User: An arginine on a strand of R-spondin-2 meets an aspartate and two asparagines from my nanobody. How do changes around this site affect the design?

Target: ETGICKGCLSCSKDNGCSRCQQKLFFFLRREGMRQYGECLHSCPSGYYGHRAPDMNRCARCRIENCDSCFSKDFCTKCKVGFYLHRGRCFDECPDGFAPLDETMECVEGTHHHHHHHHHH

Starting nanobody: DVQLVESGGGLVQPGGSLRLSCAYSGSTYGILAMDWYRQAPGKERELVAGINFDDDPYADSTNYADSVKGRFTISRDSAKNTVYLQMNSLKPEDTAVYYCNAWQLRGGRLHTYWGQGTQVTVSS

Backbone model:
Amino acid sequence: ETGICKGCLSCSKDNGCSRCQQKLFFFLRREGMRQYGECLHSCPSGYYGHRAPDMNRCARCRIENCDSCFSKDFCTKCKVGFYLHRGRCFDECPDGFAPLDETMECVEGTHHHHHHHHHH
Amino acid sequence: DVQLVESGGGLVQPGGSLRLSCAYSGSTYGILAMDWYRQAPGKERELVAGINFDDDPYADSTNYADSVKGRFTISRDSAKNTVYLQMNSLKPEDTAVYYCNAWQLRGGRLHTYWGQGTQVTVSS
Repeated sequence: ETGICKGCLSCSKDNGCSRCQQKLFFFLRREGMRQYGECLHSCPSGYYGHRAPDMNRCARCRIENCDSCFSKDFCTKCKVGFYLHRGRCFDECPDGFAPLDETMECVEGTHHHHHHHHHH
Repeated sequence: DVQLVESGGGLVQPGGSLRLSCAYSGSTYGILAMDWYRQAPGKERELVAGINFDDDPYADSTNYADSVKGRFTISRDSAKNTVYLQMNSLKPEDTAVYYCNAWQLRGGRLHTYWGQGTQVTVSS
């Protein structure tokens, strides 16, 4: 129970952290029958660090088919079966782009890709 | 502060339904989540259902105790400042006082609030 107060300016046995040190992100965690506040250096999967004047907090990623995001509008890693393109996740890449399974990203895919040449 | 007032409890036969309401008022901006707990005589208070408030109310996330999944539904109407617990297929073991709870982030601090409770009795 003592570990949940790490990084807190205020903490209680029943509710965990109620205030965080300046650089940390507040997260309201649910585990089974318990709900409590935590102060985290980085947010859990599905959340991103939202900075605010009075307290930073973990905010939910709301990008469709996104596993990890940088902000509310910019995905950095998509769920399995989806490919990343300009902060969004697609089951098929947009026209002019092809899926790269090694990175789960859309890369520019013209009929000239195997004969590398300069694009203008 | 936030005030929470539960209503909608009562006596119902097994298999019946009730809808509980939790009206929240006062300084209500910054509410992050609201929950329903219940406590039966001689038992510890237990979480029943929770709803995490999203900036888009249609994107709220919900969670449920295993014992009520498929039977209970938590929801909210932000225009009425009310959270609901729809309880279907009620069983005698659902008999308890049901409490509304709220978690608010305001002024750089997490605040918690509890209602007075409403009695639900499931009996023949």

Model: That is target R30, facing binder D35, N52 and N63, with each chain numbered sequentially. All structures and outcomes here are computed, so they are plausible but unconfirmed by measurement.

User: Take the binder changes L32M+G50Q+D56Q+R109D. L32 and G50 graze the target, D56 salt-bridges target R62, and R109 contacts target S10 and R19.

Model: The predicted loss is large. No reliable pose emerges, so the cause cannot be traced to any one change.

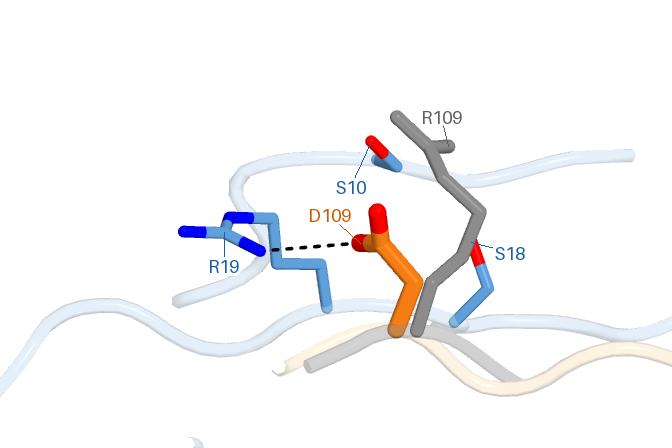
R109D beside target S10, S18 and R19, with the old side chain gray, the new one orange and target residues blue. Only one of the repeated predictions is pictured each time, with dashes for its possible hydrogen bonds; the text follows the consensus of the predictions, so the two can differ.

User: What about Y58R+G107L? Y58 in CDR2 has no lasting contact, and G107 in CDR3 brushes target D54.

Model: This variant is predicted to boost binding and becomes the working design. Neither new side chain adds a contact, leaving the reason unclear, though binder L32 now packs against target L28, and binder W103 against target Y36.

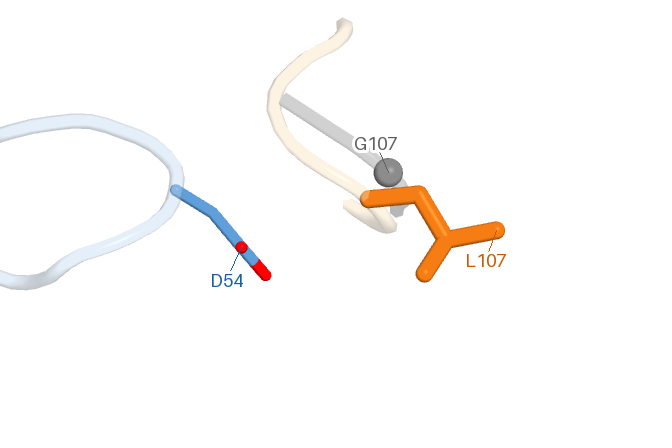
G107L beside target D54.

User: And G50R+L107R? G50 in CDR2 skims target R30, while L107 skims target D54.

Model: It underperforms in silico. R50 reaches target Q35 and the backbone of target M33, but binder D35 loses its bonds to target R30 and Q35. The long side chain may disrupt that polar network.

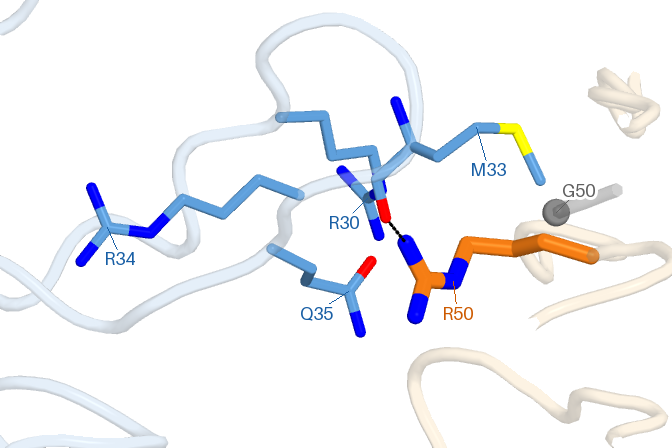
G50R with target R30, M33, R34 and Q35.

User: How does G30L+W103F fare? G30 in CDR1 has no steady partner, and W103 in CDR3 lies against target N15, L28, Q35 and Y36.

Model: It is expected to be a stronger binder, and both changes carry forward. L30 rests against target R57, while F103 keeps target N15 and Q35. The added packing may help, but neither change is tested alone.

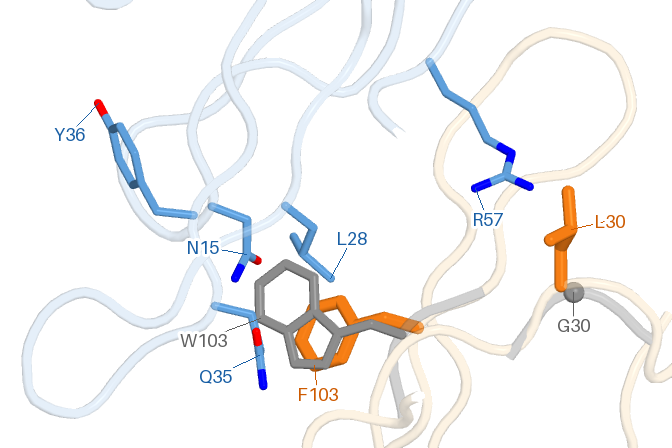
W103F and G30L with target N15, L28, Q35, Y36 and R57.

User: Consider L32N+G50P+D55G+L107I. L32 packs against target L28, and the others lightly touch target R30, R62 and D54, respectively.

Model: This is predicted to diminish binding sharply, with no dependable pose. Losing a hydrophobic contact or constraining the backbone with proline could each contribute.

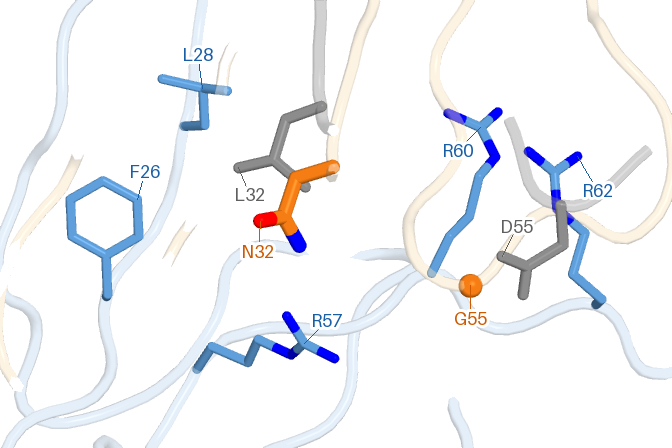
L32N and D55G with target F26, L28, R57, R60 and R62.

User: What of A33L+R106W? A33 in CDR1 sits against target Q35, and R106 in CDR3 has no stable contact.

Model: Predicted binding is essentially unchanged, so the working design stays. L33 additionally reaches target L28 and R30, W106 finds no partner, and binder N52 loses its hydrogen bond to target Q35. Gains and losses may cancel.

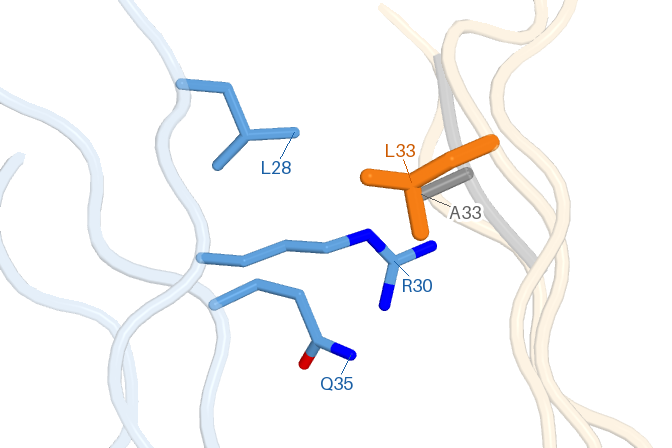
A33L with target L28, R30 and Q35.

User: And D56W+G108D? D56 in CDR2 pairs with target R62, while G108 in CDR3 grazes target S18, R19, D54 and M55.

Model: That is expected to be a weaker binder. D108 gains a salt bridge to target R19, but W56 hardly reaches target R62, and binder D54 also loses its bridge there. The new pairing apparently fails to repay those losses.

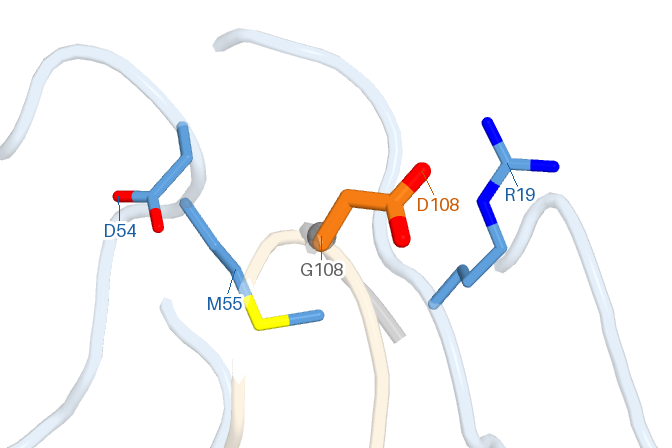
G108D with target R19, D54 and M55.

User: How about N52Q+F103P? N52 in CDR2 hydrogen-bonds to target Q35, and F103 lies against target N15 and Q35.

Model: It is predicted to destabilize the complex greatly. Q52 only brushes target R30 and Y47, P103 meets target L28 instead, and binder D35 loses its hydrogen bond to target Q35. Releasing that glutamine is a likely cause.

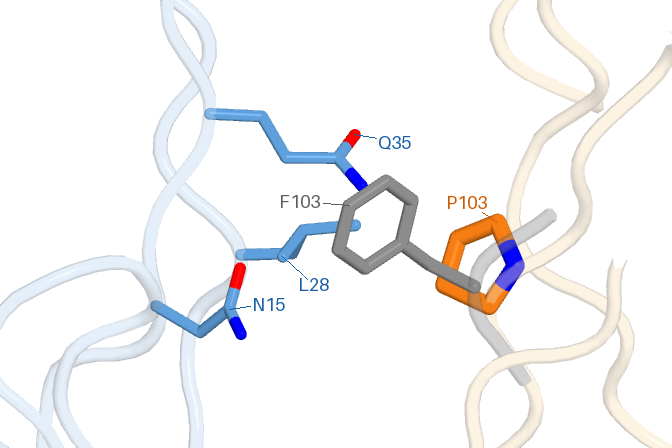
F103P with target N15, L28 and Q35.

User: Take D54Y+F103L+L105I+G108E. Binder D54 bridges to target R60 and R62, F103 meets target N15 and Q35, L105 covers target F26, M55 and R57, and G108 makes glancing contacts.

Model: The result is a steep predicted loss, without a trustworthy pose. Removing an acid from beside two arginines while reshaping the CDR3 packing may be too disruptive.

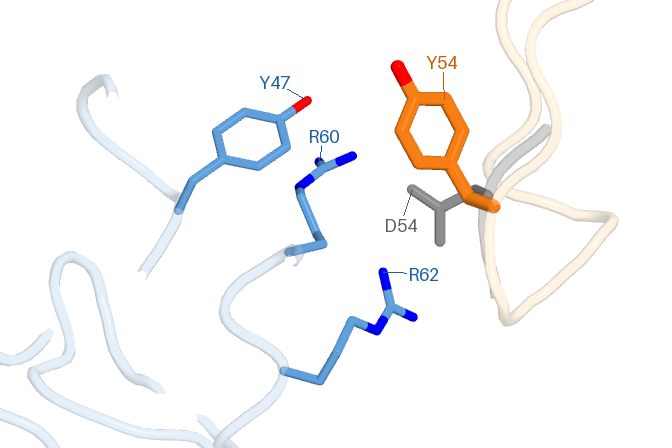
D54Y with target Y47, R60 and R62, the variant overlaid on the earlier design's pose.

User: What happens with D35T+G50K? D35 in CDR1 bonds to target R30 and Q35, and G50 just reaches that arginine.

Model: It underperforms badly in silico. The pose shifts and T35 holds nothing steadily. K50 hydrogen-bonds to target Q35 and the M33 backbone but brings positive charge near target R30, probably replacing attraction with repulsion.

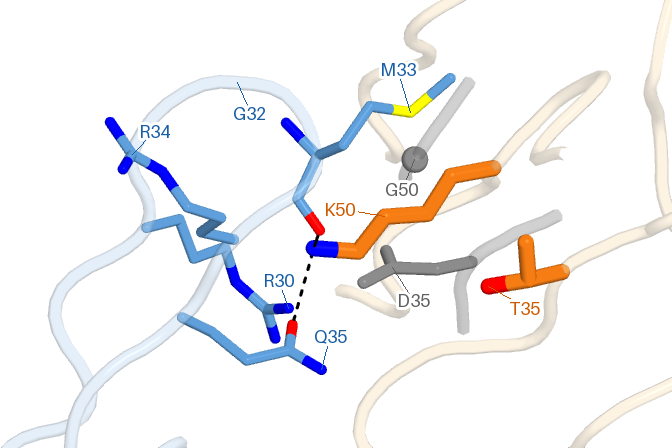
G50K and D35T with target R30, G32, M33, R34 and Q35.

User: And L30Q+G108P? L30 leans on target R57, and G108 sits loosely near target R19 and its surroundings.

Model: A much weaker binder is expected, and no pose is convincing. Glutamine may give up leucine's packing, while proline may distort CDR3.

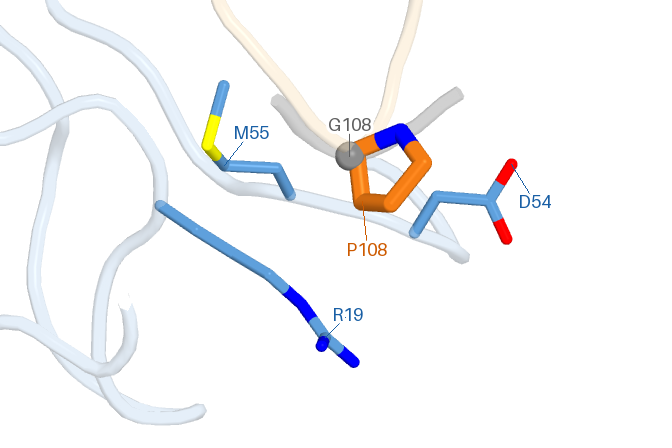
G108P with target R19, D54 and M55.

User: Consider L32Y+A33R+N52V+F103H. L32 touches target L28, and the other three all contact target Q35.

Model: Binding is predicted to diminish greatly. Without a reliable pose, crowding in CDR1 and the loss of asparagine's hydrogen bonding are only possible explanations.

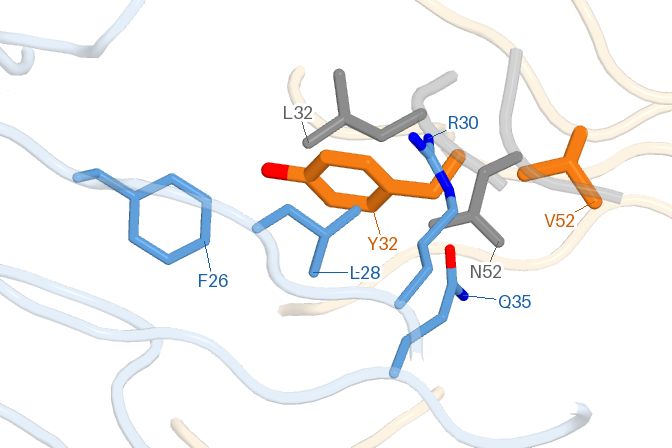
L32Y and N52V with target F26, L28, R30 and Q35.

User: What about G50R+D55R? These CDR2 residues graze target R30 and R62, respectively.

Model: The predicted loss is severe, and the binder finds no settled placement. Extra positive charge plausibly suits this arginine-rich surface poorly.

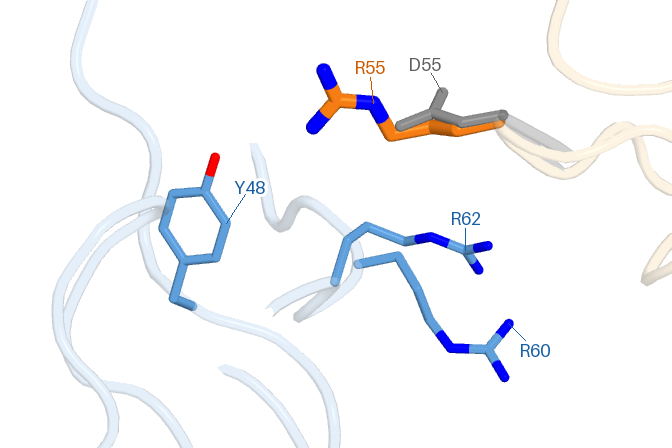
D55R with target Y48, R60 and R62, the variant overlaid on the earlier design's pose.

User: How does D35E+L110I do? D35 holds target R30 and Q35. L110 in CDR3 pairs backbones with target S18 and packs against target S18 and F26.

Model: It is predicted to destabilize the complex heavily, leaving no credible pose. Charge and hydrophobicity are preserved, which suggests that length or branching matters at one or both positions.

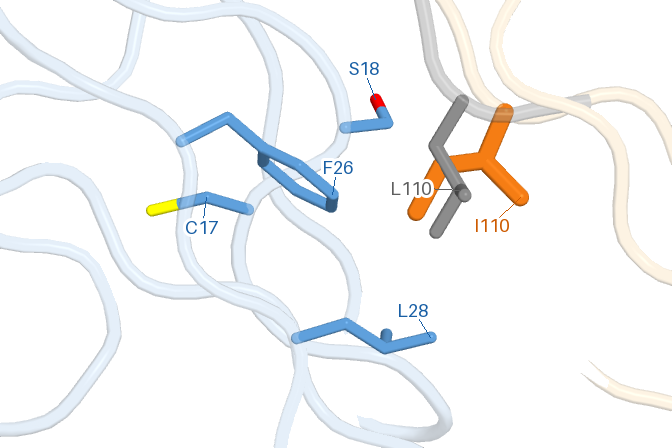
L110I with target C17, S18, F26 and L28.

User: And D56W+L107G+G108D+T112I? D56 pairs with target R62, L107 and G108 touch the target lightly, and T112 in CDR3 has no steady partner.

Model: This gives a predicted gain and becomes the working design. D108 salt-bridges target R19, I112 takes over from F103 against target N15, and W56 and G107 make only faint contacts. Since D56W+G108D alone underperforms in silico, the difference lies with L107G, T112I or both, perhaps through loop flexibility or new packing.

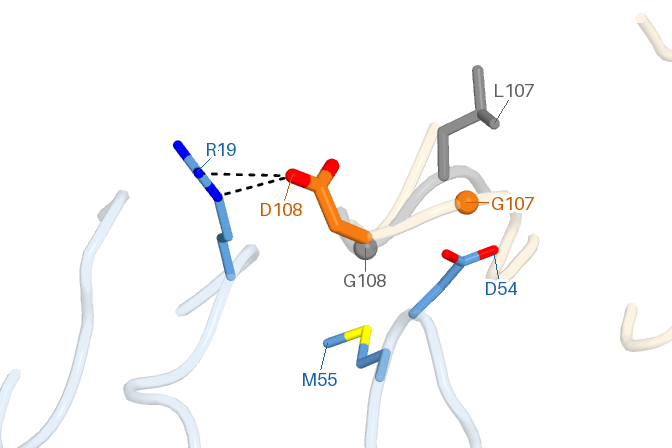
G108D and L107G with target R19, D54 and M55.

User: What of G50D+D54E? G50 skims target R30, and binder D54 forms a salt bridge with target R60.

Model: It is expected to be a far weaker binder. In a different pose, D50 lies against target R30 and E54 has no lasting contact. Even a complementary charge may fit poorly at position 50, though D54E could also be responsible.

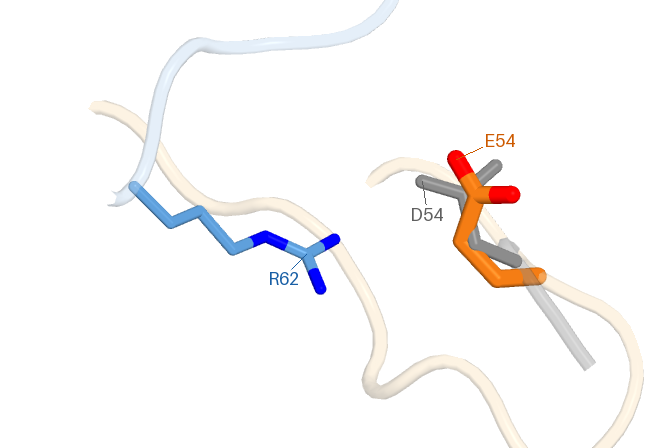
D54E with target R62, the old binder overlaid on the new pose.

User: And L30F+D35G? L30 rests on target R57, and D35 bonds to target R30 and Q35.

Model: It underperforms by a wide margin in silico. F30 keeps the contact with target R57, but G35 merely brushes target Q35, and binder N52 loses its hydrogen bonds. Losing the aspartate is the likelier cause, even though binder D55 now pairs with target R30.

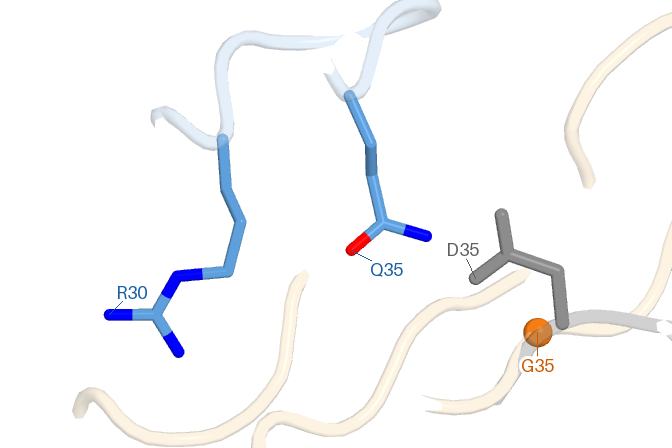
D35G with target R30 and Q35.

User: Which design comes out best?

Model: The working design carrying G30L+D56W+Y58R+W103F+G108D+T112I, with position 107 back to glycine. It is expected to be a much stronger binder than the start, with moderate confidence in the modelled interface.

Its sequence: DVQLVESGGGLVQPGGSLRLSCAYSGSTYLILAMDWYRQAPGKERELVAGINFDDWPRADSTNYADSVKGRFTISRDSAKNTVYLQMNSLKPEDTAVYYCNAFQLRGDRLHIYWGQGTQVTVSS

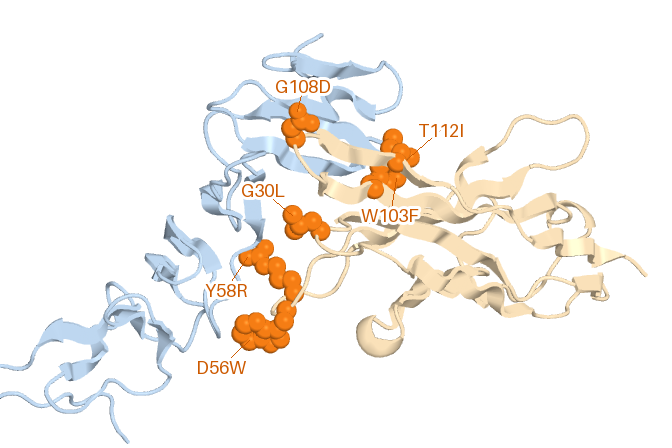
The final complex, with the target pale blue, the binder pale orange and side chains that differ from the start as orange spheres.

User: What does this target want from a binder?

Model: The predictions favor aspartates facing its arginines: binder D35 at target R30, D54 at target R60, D55 at target R62 and D108 at target R19. Binder N52 supports the central network by hydrogen-bonding to target R30 and Q35.

Around those, they favor hydrophobic packing: L30 on target R57, L32 on target L28, F103 on target L28 and Q35, L105 and L110 on target F26, and I112 on target N15. L110 also pairs backbones with target S18.

They disfavor replacing D35 or G50, adding positive charge near target R30, and putting proline into the binding loops. Every such variant shows a predicted loss, although each combines several changes, so individual blame remains an inference.